The binder covers a mostly helical face of the ribonuclease VapC, where leucines, alanines and a phenylalanine form a nonpolar patch bordered by charged side chains. The binding effects and structures described here are computed estimates that experiments would have to confirm.

Target sequence: MSAAQFLIYTSALARFLRGDAGQYGWDRAAAAGLIATCPVTELEFFYSARSAEDRARGIEDMRLLFGRVPVDDRACDRAWRVQELLTRKGQHRSAGAVDLVVAATAELQGLTLLHRGRDFDCIAAVTGQPLQWYGADPGK

Starting binder, a nanobody (VHH): QLQLVESGGGLVQAGGSLRLSCTASGSIKIMGWFRQGPGKEREFVAYILRSGRIKYYADSVKGRFTISRDNAKNTLYLQMNSLKSEDTAVYYCAAKENISSEYAVWGKGTRVTVSS

The two are predicted to dock like this:
């Protein structure tokens, strides 16, 4: 049974795995079982794998550090509706399809999205879902 | 049943170095070090995943301590440099199977005393 509270997105995941997680307490949060990934984020992350061996090692590390949540059956429909709402505001090009599906997954699972991308701000303005900036300073 | 045995503790002068070892009776996915100083609660020091690539340290020891492991020997290490009196504690090795679980297996500890 997952105790996860956060869904980590690709840019934050890359920073976490580079070893800076302790600066912001995310290493403790991972140790407490509070952080999950989803399949779409994992696919996007492993696009940059250097070899089959590198990928296999990364998969083991990821499974040891994070919980894993599915992409909900409704995620694509929700992402579609969010894109419609963004389009009404002229902001539909601020969020890619992967961003929309990951944000919908977090929303439908009741998880806070742990991220470093400004494109999630426009999504959250429409959905009201909670966001958490990975670093200490979200910046403007 | 998985067992953990620490060694390498002792008396050392401030500024000195000491290397702790923890031998496990089997292969372990996540291993870590904790410590408990006099009159204090047990606190996290560091952990390392089986791959050896992912390591995390408490802020109080970052830059001074290095965690490592030798999977062929099922042994975890803690290299402690630039030791301070605040590092005086009983050091515990601990193990768990995944990040979301509690540390379920603990060693009996090894004492480190840092004298001024």
């Amino acid at each position: 049974m997952s105790a996860a509270q956060f869904l980590i997105y690709t840019s934050a995941l890359a920073r976490f795995l580079r070893g800076d997680a302790g600066q912001y307490g995310w290493d403790r949060a991972a140790a407490a079982g509070l952080i999950a990934t989803c399949p779409v984020t994992e696919l996007e992350f492993f696009y940059s794998a250097r070899s089959a061996e590198d990928r296999a090692r990364g998969i083991e590390d990821m499974r040891l550090l994070f919980g894993r949540v599915p992409v909900d059956d409704r995620a694509c429909d929700r992402a579609w509706r969010v894109q419609e709402l963004l389009t009404r505001k002229g902001q539909h090009r601020s969020a890619g399809a992967v961003d929309l599906v990951v944000a919908a997954t977090a929303e439908l699972q009741g998880l806070t999205l742990l991220h470093r991308g400004r494109d999630f701000d426009c999504i959250a303005a429409v959905t009201g879902q909670p966001l958490q900036w990975y670093g200490a300073d979200p910046g403007k | 049943q998985l067992q953990l045995v620490e060694s390498g503790g002792g008396l050392v002068q401030a500024g000195g170095s000491l290397r702790l070892s923890c031998t496990a009776s089997g292969s372990i996915k996540i291993m870590g070090w904790f410590r408990q100083g006099p009159g204090k609660e047990r606190e996290f020091v560091a952990y390392i995943l089986r791959s050896g690539r992912i390591k995390y340290y408490a802020d109080s020891v970052k830059g001074r301590f290095t965690i490592s492991r030798d999977n062929a020997k099922n042994t975890l290490y803690l290299q402690m440099n630039s030791l301070k009196s605040e590092d005086t504690a009983v050091y515990y090795c601990a193990a768990k199977e995944n990040i979301s679980s509690e540390y379920a297996v603990w060693g009996k500890g090894t004492r480190v005393t840092v004298s001024s």

Numbering runs sequentially along each chain and follows no antibody scheme. At the start, binder Lys29, Leu49, Ile54 and Ile99 gather around target Leu64 and Leu65, while binder Arg50, Ser51 and Arg53 face target Glu60, Asp61 and Asp54. Each trial edits the best design so far, called the reference, and is compared with it. Edits carry forward only when they improve on it.

Trial 1 makes Arg50→Lys in the binder, replacing an arginine that forms a salt bridge with target Glu60. Predicted binding is weaker. The lysine cannot be placed with confidence, but since the charge is retained, the reach or hydrogen-bonding geometry of arginine may be what matters.

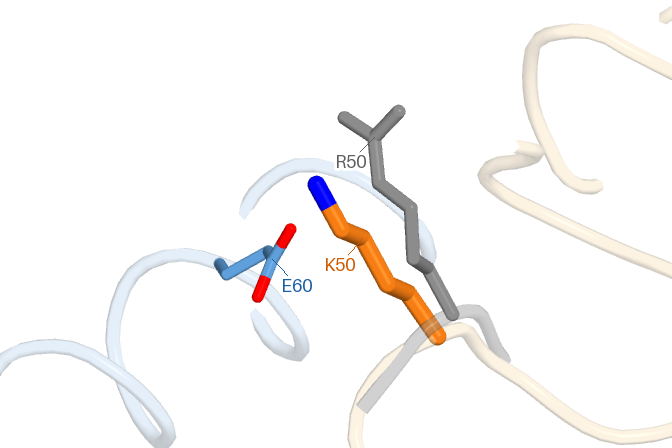
Arg50→Lys is shown beside target Glu60, with the old side chain in gray, the new one in orange and the target's residues in blue. The close-ups each come from a single predicted structure, whose polar contacts are dashed; the text goes by what most predictions agree on, which may be fewer bonds.

Trial 2 combines Ile54→Asn + Ile99→Met. Binder Ile54 rests against target Leu17, Asp61 and Leu65, while Ile99 contacts target Ala30, Ala31, Leu64 and Leu65 and shares a backbone hydrogen bond with Leu64. The pair is predicted to be tolerated, without gain, so the reference stands. Asn54 retains only Leu65, Met99 loses Ala30, and binder Asn98 settles against target Leu64. That added contact might offset the losses, though the edits cannot be judged separately.

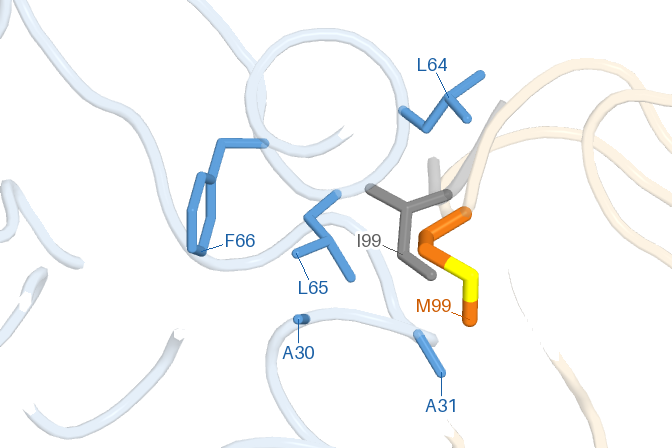
Ile99→Met appears with target Ala30, Ala31, Leu64, Leu65 and Phe66.

In trial 3, Ile54→Asp alone replaces the side chain lying against target Leu17, Asp61 and Leu65. The variant underperforms severely in silico. Its modelled position is uncertain, but a carboxylate would plausibly be costly to bury among leucines and would be repelled by target Asp61.

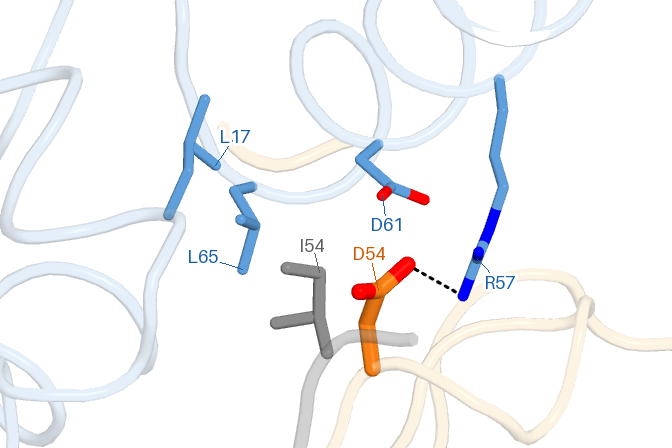
Ile54→Asp is drawn among target Leu17, Arg57, Asp61 and Leu65.

Trial 4 tests Lys29→Trp, where the lysine leans on target Leu64. The result is inferior by the score. No reliable placement emerges for the tryptophan; a broad, rigid ring may fit poorly in a space that accommodates a flexible chain.

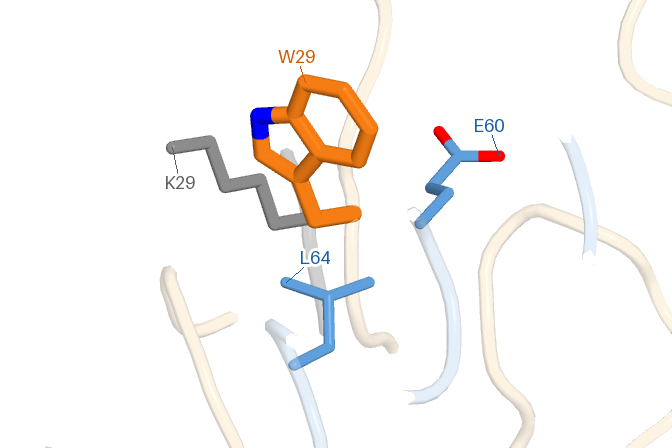
Lys29→Trp is shown with target Glu60 and Leu64.

Trial 5, Ile30→Leu, alters a binder residue that has no persistent contact with the target. The edit is predicted to be damaging. The leucine's position is uncertain and the contacts offer no explanation, although different branching could reshape the binder's loop.

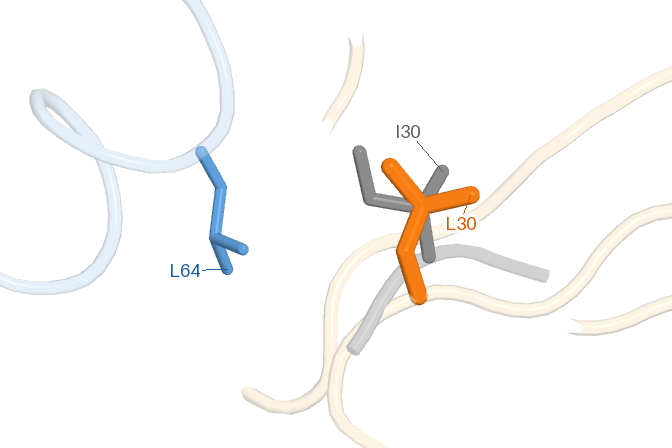
Ile30→Leu appears alongside target Leu64.

Trial 6 makes Tyr56→Gln. The tyrosine lies across target Phe16, Gly19, Ala21 and Asp27 and hydrogen-bonds to the Phe16 backbone. Predicted binding is stronger, and Gln56 enters the reference. The glutamine keeps only the contact with Asp27, so the contacts alone do not explain the gain. Perhaps a smaller, flexible polar group sits more comfortably beside this acidic residue.

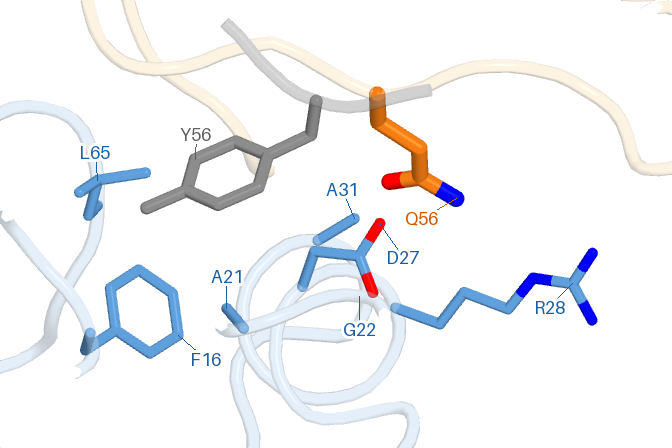
Tyr56→Gln is drawn with target residues including Phe16, Ala21 and Asp27.

Trial 7 applies Lys29→Trp to the new reference, in which the lysine still touches target Leu64. This variant is far inferior by the score. Again the tryptophan has no dependable placement, and a loss in both backgrounds suggests that the ring itself suits the site poorly.

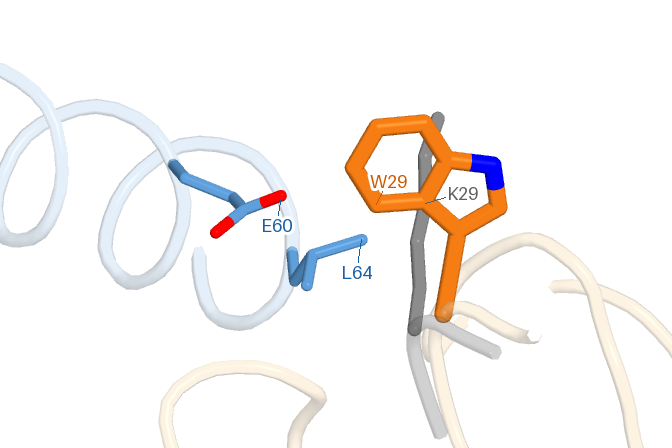
Target Glu60 and Leu64 are shown around Lys29→Trp.

Trial 8 pairs Ile30→Val + Tyr47→Phe. In this reference, binder Ile30 does rest on target Leu64, while Tyr47 only grazes target Asp27. The pair underperforms in silico. Neither new residue holds a lasting contact, and binder Ser51 no longer lies against target Arg57. Trimming a carbon and a hydroxyl may loosen the fit, but the share of each edit is unknown.

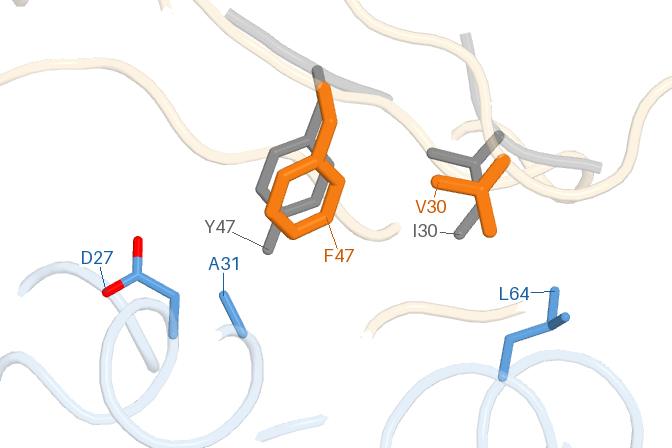
Ile30→Val + Tyr47→Phe appear with target Asp27, Ala31 and Leu64.

Trial 9 introduces Ser51→Gln + Glu97→Tyr. The serine hydrogen-bonds to target Asp61 and touches Arg57, whereas the glutamate just brushes target Leu64. Predicted binding is much weaker. Neither replacement can be positioned reliably. Glutamine may be too long to reproduce the serine's hydrogen bond, though the tyrosine could also be responsible.

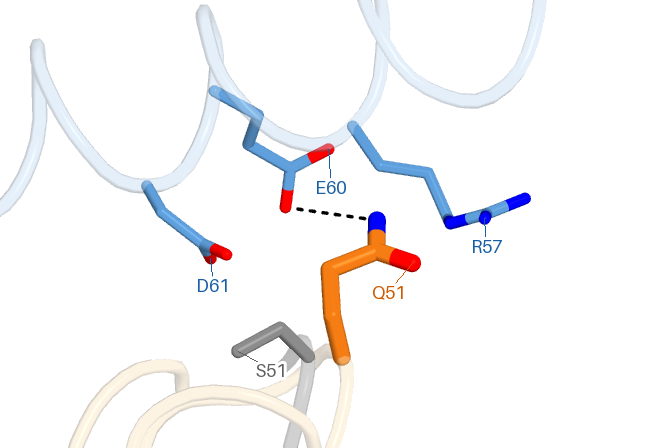
Ser51→Gln is shown with target Arg57, Glu60 and Asp61.

Trial 10 makes Ile54→Tyr at the position contacting target Leu17, Asp61 and Leu65. The edit is predicted to be advantageous and is carried forward. Tyr54 keeps both leucines and exchanges Asp61 for target Phe16. Binder Gln56 gains a hydrogen bond to the backbone of target Gly19, while binder Ile30 loses touch with target Leu64. The aromatic ring probably covers the nonpolar patch more fully than isoleucine does.

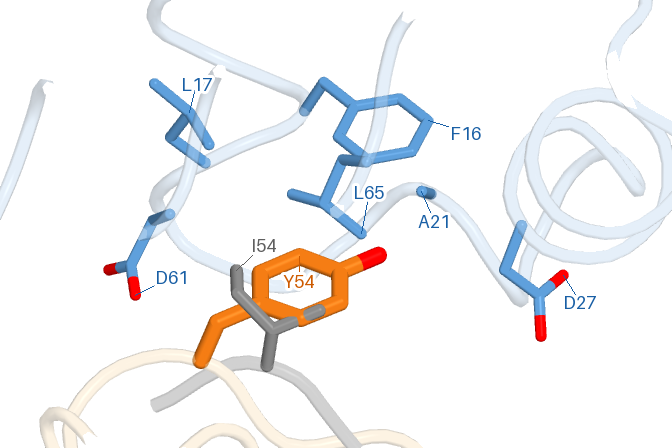
Ile54→Tyr is drawn among target residues including Phe16, Leu17, Asp61 and Leu65.

In trial 11, Ser51→Asp replaces the hydroxyl that hydrogen-bonds to target Asp61. The edit is predicted to be severely damaging. No trustworthy arrangement is found for the aspartate. A likely cause is that it removes a hydrogen-bond donor and sets one negative charge against another.

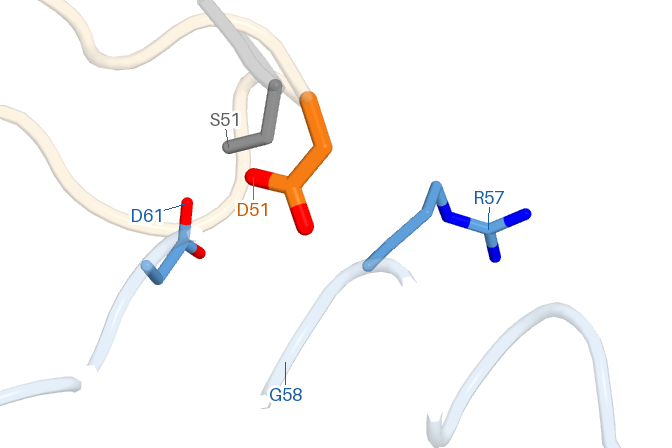
Ser51→Asp appears beside target Arg57, Gly58 and Asp61.

Trial 12 tests Leu49→His, where the leucine nestles against target Asp61, Leu64 and Leu65. By the score, the variant is greatly inferior. The histidine's contacts cannot be established, but its flat, polar ring is presumably a poor substitute for an aliphatic group between the target's leucines.

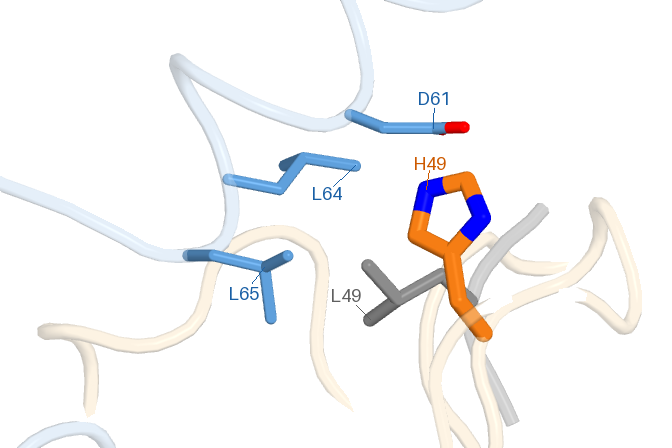
Leu49→His is shown with target Asp61, Leu64 and Leu65.

Trial 13, Tyr54→Phe, removes the hydroxyl from the ring that meets target Phe16, Leu17 and Leu65. Predicted binding is essentially unchanged, and the reference keeps tyrosine. Phenylalanine preserves those contacts and adds target Ala21, while binder Gln56 loses its hydrogen bond to target Gly19. This suggests that the ring supplies most of the benefit and the hydroxyl is dispensable.

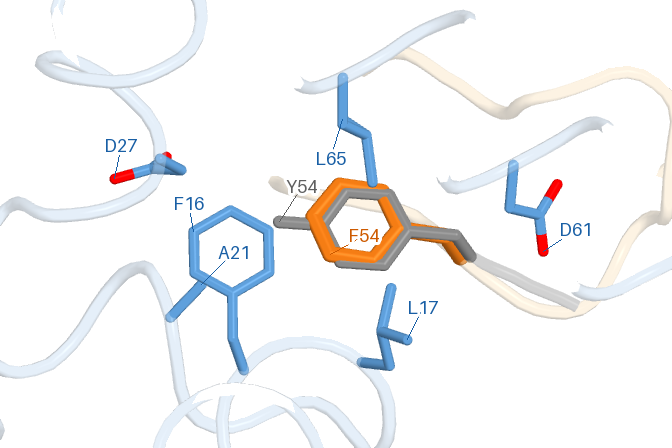
Tyr54→Phe is drawn with target residues including Phe16, Leu17, Ala21 and Leu65.

Trial 14 combines Asn98→Lys + Ile99→Leu. The asparagine only skims target Leu64; the isoleucine contacts target Ala30, Ala31, Leu64 and Leu65, with a backbone hydrogen bond to Leu64. The pair outperforms the reference by a wide margin in silico, and both edits are kept. Lys98 lies along Leu64 and hydrogen-bonds to the backbones of target Arg63 and Phe66. Leu99 gives up packing against Leu64 but retains the backbone bond and the other contacts, and binder Ile30 regains Leu64. The lysine's amine plausibly suits the carbonyls exposed where the target helix ends, although neither edit is tested alone.

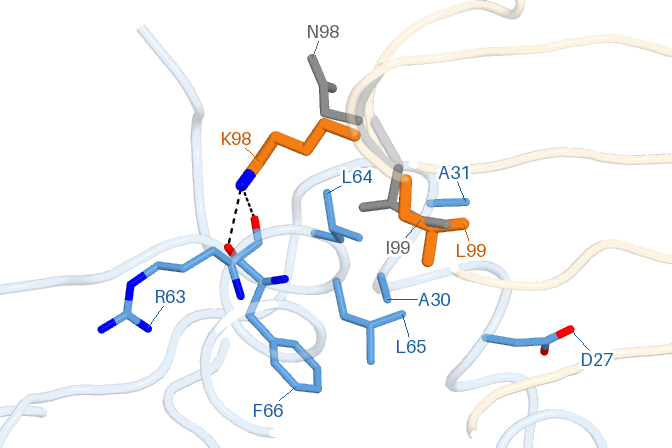
Asn98→Lys + Ile99→Leu appear with target residues including Ala30, Ala31, Arg63, Leu64, Leu65 and Phe66.

Trial 15 makes Tyr54→Leu, replacing the ring that rests on target Phe16, Leu17 and Leu65. Predicted binding becomes far weaker. Leucine reaches Leu17 and Leu65 but misses Phe16, while binder Ser51 picks up contact with target Arg57. Taken with the isoleucine and phenylalanine variants, this points to aromatic reach toward Phe16 mattering more than nonpolar character alone.

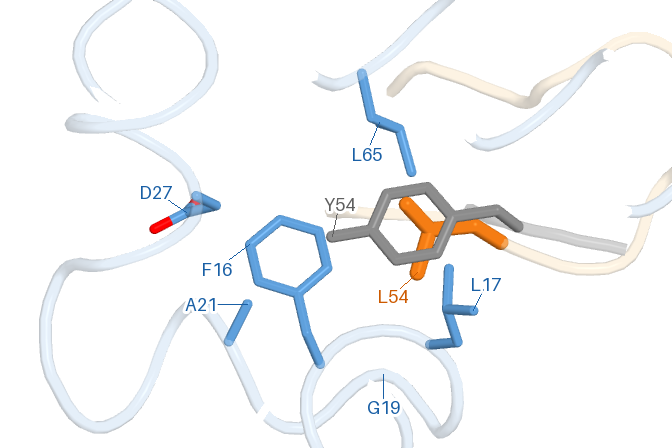
Tyr54→Leu is shown among target residues including Phe16, Leu17 and Leu65.

Trial 16 pairs Arg53→Gln + Ser100→Met. Binder Arg53 forms a salt bridge with target Asp54 and lies against the like-charged target Arg57, while Ser100 has only glancing contact with target Ala30 through Gly33. The combination is inferior by the score. Gln53 merely brushes the target's Arg50, Asp54, Arg57 and Asp61, and Met100 settles on target Ala32 and Gly33. Elsewhere in the binder, Ser51 gains contact with target Arg57, Ile30 loses target Leu64, and Lys98 loses its hydrogen bonds to the target backbone. The lost polar interactions may outweigh the new packing and any relief of charge repulsion, but the cost cannot be assigned to either edit.

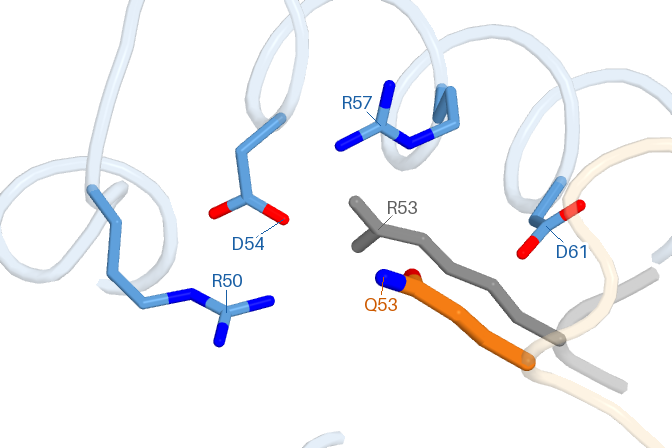
Arg53→Gln is drawn with the target's Arg50, Asp54, Arg57 and Asp61.

Trial 17 introduces Leu99→Trp + Ser100→Thr. The leucine contacts target Ala30, Ala31 and Leu65 and bonds through its backbone to Leu64; the serine grazes target Ala30 through Gly33. Together the edits are predicted to be highly damaging. Trp99 touches Ala30, Ala31, Leu64 and Leu65 and hydrogen-bonds to the Ala30 backbone, and Thr100 rests on Ala31, but the backbone bond to Leu64 is gone. Binder Ile30 also loses target Leu64, Gln56 loses target Asp27, and Lys98 loses its bond to target Arg63. Such scattered losses suggest that the added bulk shifts the binder on the surface.

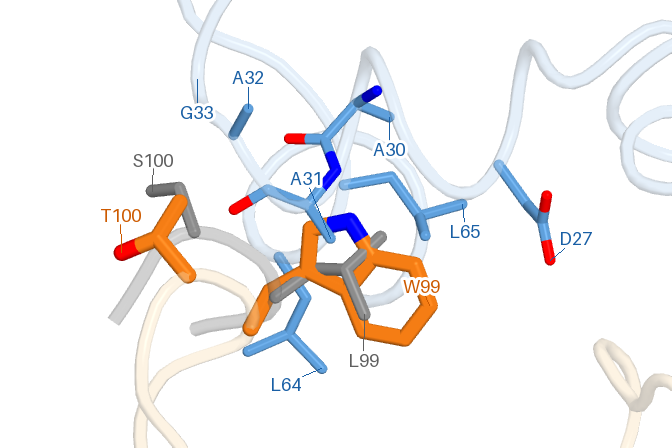
Leu99→Trp + Ser100→Thr appear with target residues including Asp27, Ala30, Ala31, Leu64 and Leu65.

The best design overall is the reference established in trial 14, carrying Ile54→Tyr + Tyr56→Gln + Asn98→Lys + Ile99→Leu. Its predicted binding is much stronger than that of the start, and its interface is modelled with confidence.

Its sequence is: QLQLVESGGGLVQAGGSLRLSCTASGSIKIMGWFRQGPGKEREFVAYILRSGRYKQYADSVKGRFTISRDNAKNTLYLQMNSLKSEDTAVYYCAAKEKLSSEYAVWGKGTRVTVSS

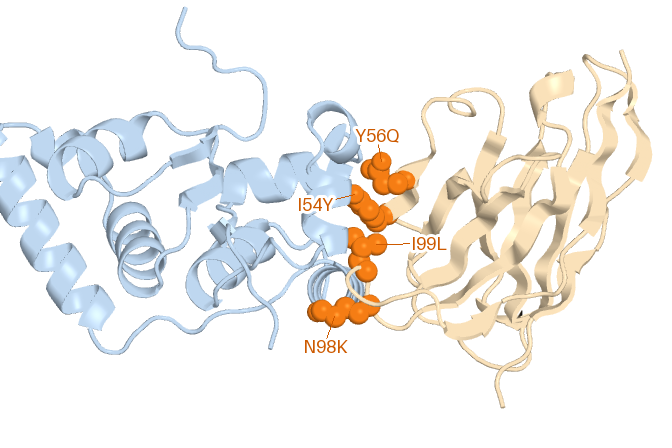
The whole final complex is shown with the target in pale blue, the binder in pale orange and the side chains that differ from the start as orange spheres.

The predictions favor a binder that fits closely around target Leu64 and Leu65 and extends toward Phe16 and Leu17. On the binder, that means leucine at position 49 and an aromatic ring, either tyrosine or phenylalanine, at 54. Glutamine is preferred to tyrosine at 56, though that comparison is made only with isoleucine at 54. Lysine at 98 and leucine at 99 are favored as a pair, with the lysine reaching the backbone of target Arg63 and Phe66, and the medium-sized nonpolar side chain covering target Ala30 and Ala31 while the backbone stays bonded to Leu64. Nearby, binder Lys29 and Ile30 are best left in place.

Along the target's acidic border, the predictions favor arginine at binder position 50 for Glu60 and a small hydrogen-bond donor, serine, at 51 for Asp61. Arginine at 53, opposite target Asp54, also appears worth keeping, on the evidence of a paired edit. They argue against negative charge at 51 or 54, histidine at 49, leucine in place of the ring at 54, tryptophan at 29, and extra bulk at 99 and 100 together. Even conservative swaps at 30 and 50 weaken predicted binding, so this surface seems to ask for particular side-chain shapes as well as matching charge and polarity.